Designing a minibinder for methylglyoxal synthase

The target is methylglyoxal synthase from Clostridia, or possibly one domain of it, with this sequence: MKIALLADTRKNELLVNFCIAYSHILAKHDLVSFFSTSRILEINVNLSASALVGNSVAAMGQLASRAMYNELDAIIYLRDTQLGDNEDCNVLFRACDDNNIPYATSLASAEILVLAIDRGDLDWRELI

The binder starts as a small protein of three helices: MSPREKRQAFVAGLSPAQKEEFMRLNREAIAIVVGLMARGASREELARVALELQRRIMERLEQ

Backbone model:
């Protein structure tokens, strides 16, 4: 499975704690993240995630393109609700909805999603 | 090479207009597979239908 692990800056610590808790699941999959986040995950969790190239705007465009081509299987993107709406996120999540890519923007949803991945609930995505 | 990898290589070679058509056709194919899964289709049936849908998309775009 190809999984994006993302967080707004103020949620990086929360993402690290989540990834520590579920590293045994996440390590089985192909992980992608922002460059800074991939460094944080490597150092603090010993999780290997490929880094999206460029700044956050370029990285979001790459994620949206991957979602449009069904080249992502799940997204965990812990959002800072104080930042308000973000059109790049809206574009990404619309592409996900179009291709039935599940995504989680809060810790509660992320825990549900990662456990669903581990029990094989998304394995049908390997067929497409 | 897996079916997914073969498909990704195929898409990489498409023109911009063909890529747009691929996205539309692929979205429809995914909706069919998800609909079958929601109705309790077996993994074997999902695999058969998914492979056939992908074959039809690639044939349509191979012109």
């Amino acid at each position: 499975m190809k999984i994006a692990l993302l967080a707004d800056t103020r949620k990086n610590e929360l993402l690290v704690n989540f990834c520590i808790a579920y590293s045994h699941i996440l390590a089985k999959h192909d992980l992608v993240s922002f460059f800074s986040t991939s460094r944080i995950l490597e150092i603090n969790v010993n999780l290997s995630a490929s880094a999206l190239v460029g700044n956050s705007v370029a990285a979001m465009g790459q994620l949206a393109s991957r979602a449009m081509y069904n080249e992502l299987d799940a997204i965990i993107y812990l959002r800072d609700t104080q930042l308000g709406d973000n059109e790049d996120c809206n574009v990404l999540f619309r592409a996900c909805d179009d291709n039935n890519i599940p995504y989680a923007t809060s810790l509660a949803s992320a825990e549900i999603l990662v456990l669903a991945i581990d029990r094989g609930d998304l394995d049908w995505r390997e067929l497409i | 090479m897996s079916p997914r990898e073969k498909r990704q290589a195929f898409v990489a070679g498409l023109s911009p207009a063909q890529k747009e058509e691929f996205m539309r056709l692929n979205r429809e194919a995914i909706a069919i597979v998800v609909g079958l899964m929601a109705r309790g289709a077996s993994r074997e049936e999902l695999a058969r239908v998914a492979l056939e849908l992908q074959r039809r998309i690639m044939e349509r775009l191979e012109q």

The target site combines helical residues, including Y69, D98, N99 and W124 through L127, with loop residues such as N70, D73, N100 and the terminal I128. All structures and binding outcomes here are computed, and none has been checked by experiment. Each candidate is compared with the reference, the best design so far.

What effect does M37F have on binding? Predicted binding is essentially unaltered. Binder M37, in helix 2, rests against target W124, and phenylalanine does the same. Either hydrophobic side chain seems adequate, and the starting design remains the reference.

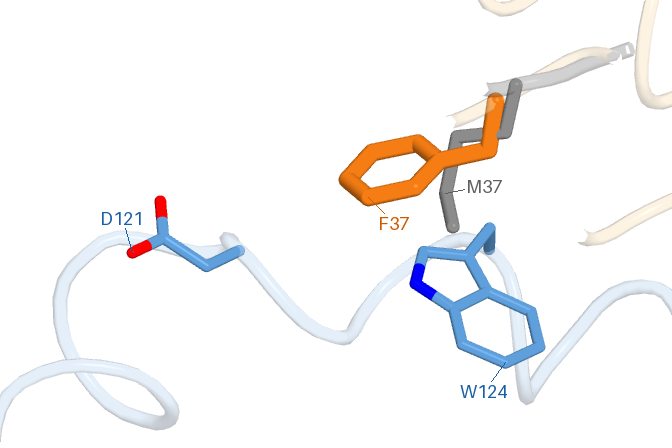
M37F near target D121 and W124, with the old side chain gray, the new one orange and target residues blue. Here and below, any dashes link polar atoms that lie close in one sampled model; the description keeps to bonds found in a majority of the models.

Is binding up, down or flat with K19Q/R27H? Flat, by prediction. In helix 2, glutamine keeps the lysine's contact with target Y69, while histidine stays against target D98 and adds a hydrogen bond to its backbone. The pair brings no net benefit and is set aside.

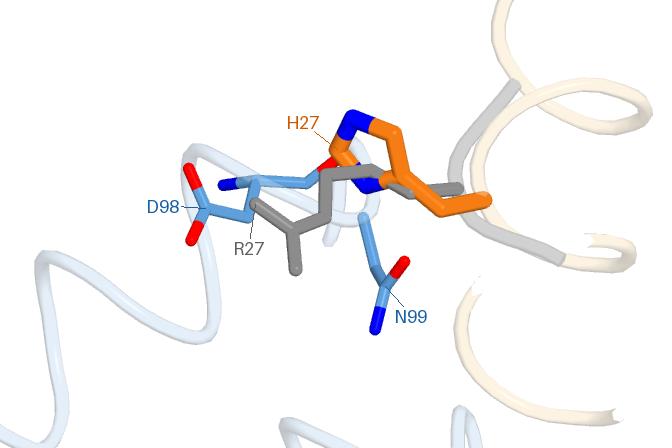
R27H near target D98 and N99.

What would you expect from R4K? Expect roughly unchanged binding. Binder R4, in helix 1, forms salt bridges with target D73 and E126 but lies near the positive R125. Lysine keeps the D73 bridge and hydrogen bonds to the R125 backbone, apparently an even trade. Arginine stays.

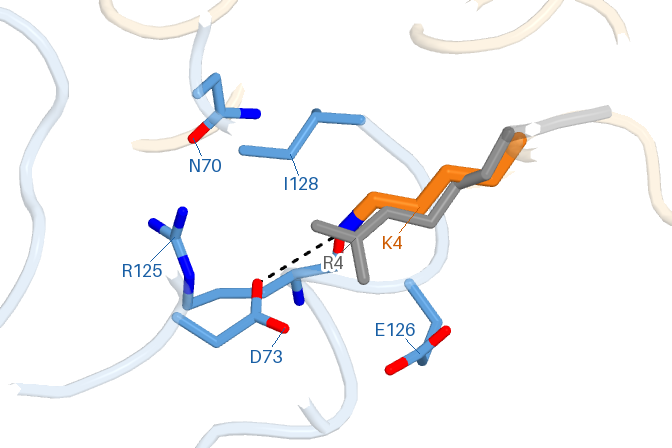
R4K among target N70, D73, R125, E126 and I128.

Would the binder bind better or worse after V34D/R43I? Far worse, the model predicts. Binder V34 sits against target N100 and W124, and binder R43, in helix 3, forms a salt bridge with target D123. The candidate cannot be placed reliably on the target. Burying a charge or losing the bridge could be responsible, but the two are not separated.

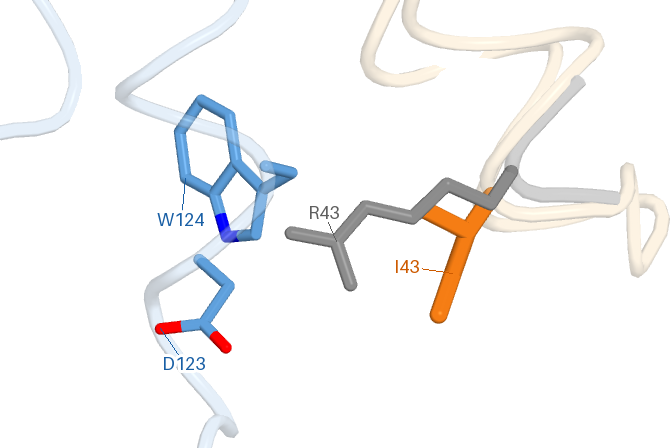
R43I laid onto the earlier design's pose, with target D123 and W124.

Would V34L disrupt binding? No, modelled binding looks undisturbed. Leucine still meets target N100 and W124, although binder V11 loses touch with target Y69, and binder I30 with target N70. A slightly larger aliphatic group seems tolerated, but valine stays.

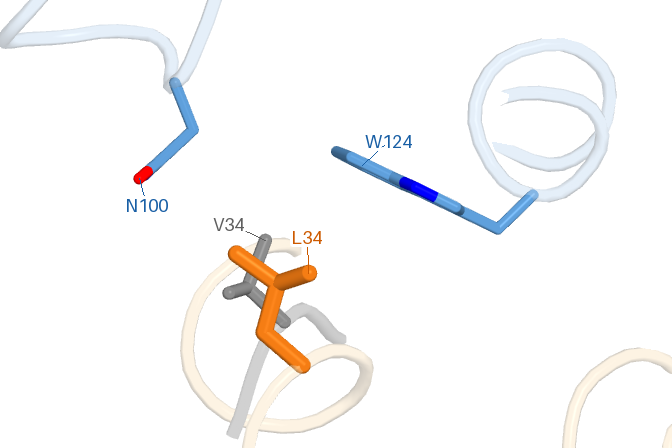
V34L beside target N100 and W124.

How does R7W affect affinity? Predicted affinity increases. Like arginine, tryptophan at this helix 1 position lies against target I128 and hydrogen bonds to its backbone. Elsewhere, binder Q54 gains a hydrogen bond to the target L127 backbone, and binder R4 is no longer close to target R125. The ring may help seat the binder around the end of the target chain. R7W joins the reference.

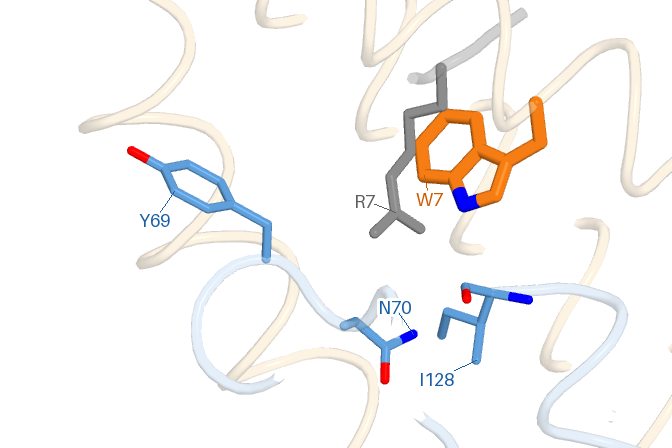
R7W with target Y69, N70 and I128.

What does L46A do to binding? Binding is predicted to suffer. Binder L46, in helix 3, leans on target W124, and with alanine no dependable bound arrangement emerges. Shortening the side chain probably removes hydrophobic support that this reference needs, so leucine stays.

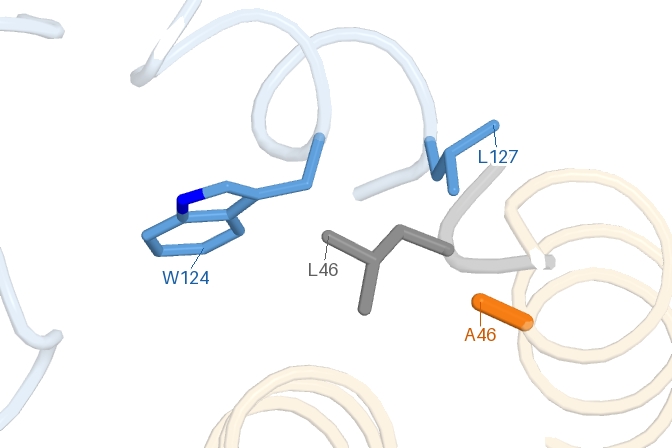
L46A near target W124 and L127.

Does I30N/Q54F send binding up, down or leave it flat? Sharply down, as computed. Binder I30, in helix 2, nestles among target N70, N99, W124 and I128, while Q54, in helix 3, bonds to the target L127 backbone. The candidate's placement is uncertain. Asparagine makes a central hydrophobic contact polar, and phenylalanine's side chain cannot form the hydrogen bond, so either could contribute.

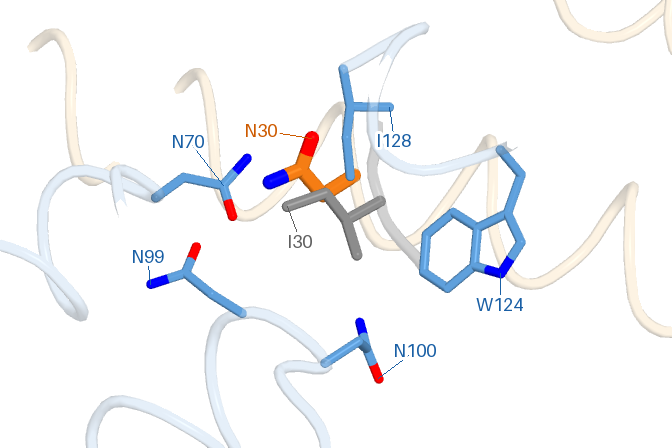
I30N among target N70, N99, N100, W124 and I128.

What should you expect from F22Y/N26R? Stronger binding, probably. Both original helix 2 residues only graze the target, F22 at Y69 and N26 at N70 and I128. Tyrosine just brushes target I128, whereas arginine lies against it and hydrogen bonds to the N70 and I128 backbones, despite the positive R125 nearby. Arginine's reach is a plausible explanation, though neither substitution is tried alone. Both enter the reference.

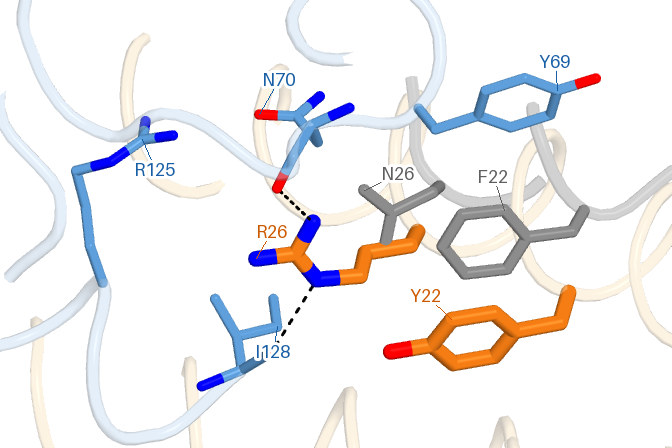
N26R and F22Y with target Y69, N70, R125 and I128.

Is binding better or worse after V34F? Worse, according to the model. Phenylalanine still touches target N100 and W124, but binder R26 and R27 lose their hydrogen bonds to target N70 and N99, respectively, and binder I30 also leaves N70. The bulky ring may shift helix 2, outweighing a new bond from binder Y22 to target I128. Valine stays.

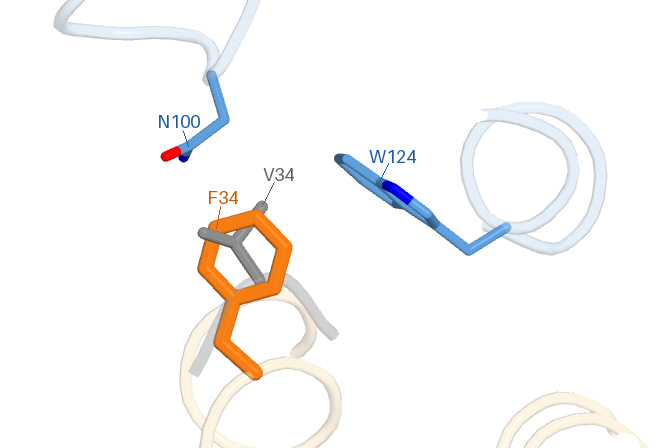
V34F beside target N100 and W124.

Would R4F disrupt binding? No, predicted binding is about the same. The salt bridges to target D73 and E126 disappear, and phenylalanine meets target K2 instead, while binder W7 picks up target E71. The bridges appear dispensable, but the reference is unchanged.

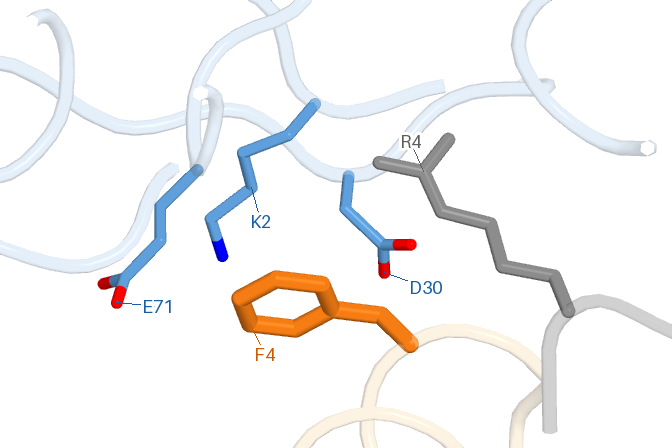
R4F with target K2, D30 and E71, the old binder laid onto the new pose.

What happens to affinity with L46E/L51P? Computed affinity decreases greatly. These helix 3 leucines cover target W124 and L127, respectively, and the candidate yields no trustworthy complex. Glutamate brings charge to a hydrophobic contact, and proline can distort a helix. Either or both may explain the loss.

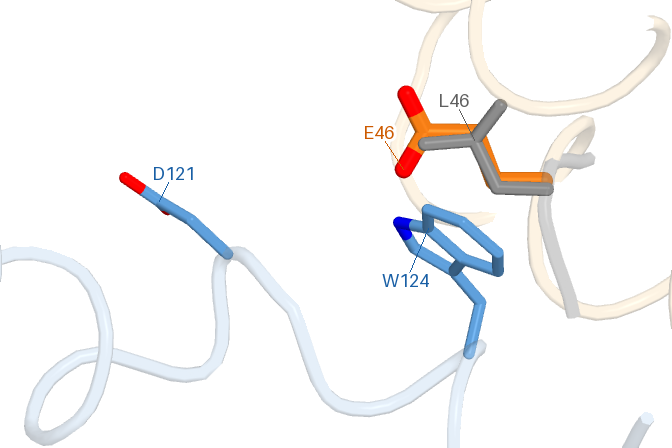
L46E laid onto the earlier design's pose, with target D121 and W124.

What is the effect of A50F? Predicted binding suffers badly. Binder A50, in helix 3, lightly touches target W124, L127 and I128. With phenylalanine, the model cannot settle on how the partners meet, which suggests that the space is too tight for a ring.

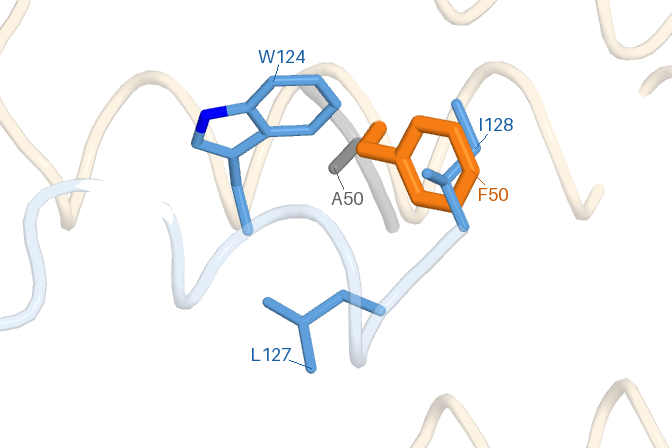
A50F laid onto the earlier design's pose, with target W124, L127 and I128.

Is binding up, down or flat when L46A is made in the reference that now carries F22Y/N26R? Flat, in this prediction. Alanine retains contact with target W124, and binder A50 settles against target I128. The extra contacts from helix 2 may cushion a substitution that is costly without them. Leucine is retained.

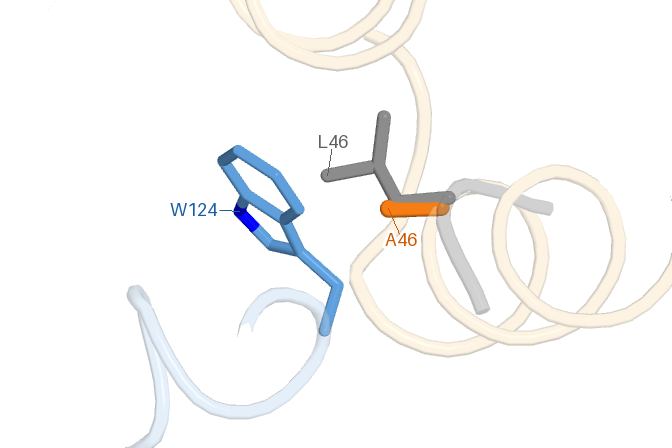
L46A beside target W124.

What would you expect of R4H? Expect much stronger binding. Histidine gives up the salt bridges to target D73 and E126 and only skims E126. Meanwhile, binder R26 gains a salt bridge to D73, and binder Y22 rests on target I128 and hydrogen bonds to its backbone. Removing R4 may free D73 for R26, but R4F also removes it without this gain, and histidine's own contacts do not explain the difference. R4H joins the reference.

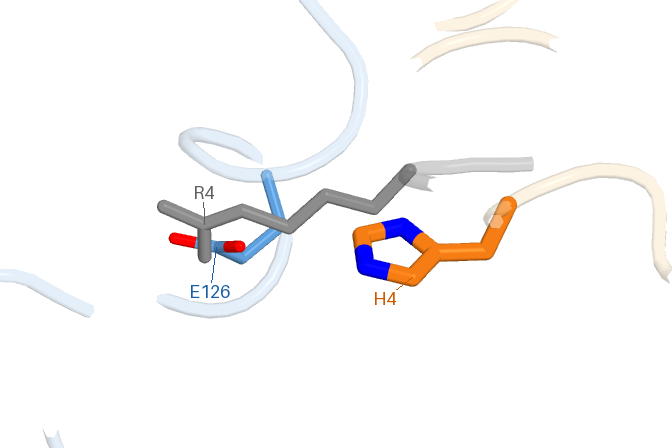
R4H with target E126, the old binder laid onto the new pose.

Would the binder fare better or worse with R26Q? Far worse, by prediction. Arginine bridges to target D73 and hydrogen bonds to the backbones of target N70, R125 and I128. The shorter, neutral glutamine scarcely reaches I128. Binder W7 also leaves target L127 and I128 for Y69 and E71, and binder Y22 loses its hydrogen bond. R26 appears to organise this part of the interface, and it stays.

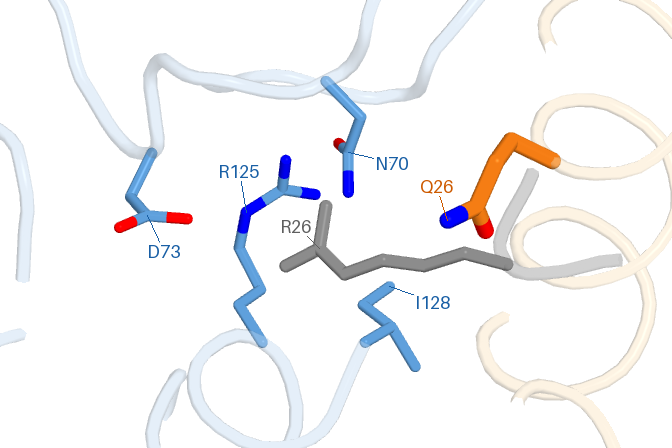
R26Q among target N70, D73, R125 and I128.

The best design overall carries R4H/R7W/F22Y/N26R and is predicted to bind far better than the start, with a confidently modelled interface: MSPHEKWQAFVAGLSPAQKEEYMRLRREAIAIVVGLMARGASREELARVALELQRRIMERLEQ

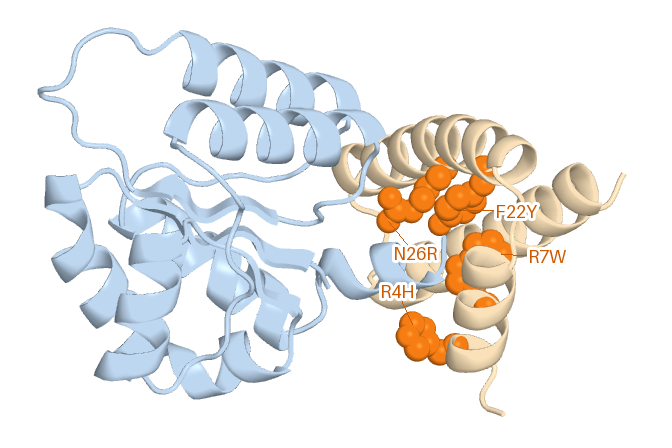
The whole final complex, with the target pale blue, the binder pale orange and side chains that differ from the start as orange spheres.

The predictions favor a binder that grips the end of the target chain. Binder position 26 calls for a long, positive hydrogen bond donor, with arginine reaching both target D73 and nearby backbone groups. Around it, the binder's aromatic W7 and Y22 lie against target I128, and its polar Q54 bonds to the target L127 backbone. At binder position 4, histidine does best among the residues tried, although it makes little direct contact.

They also favor well-fitted hydrophobic cover for target W124 and L127, supplied by binder I30, V33, V34, M37, L46, A50 and L51. Position 34 suits valine or leucine, position 37 accepts methionine or phenylalanine, and leucine is the safer choice at 46. Avoid bulky rings at 34 and 50, and a shorter neutral residue at 26. Charged or polar groups in this hydrophobic patch, and proline in helix 3, also look unfavorable, though that evidence comes only from paired substitutions.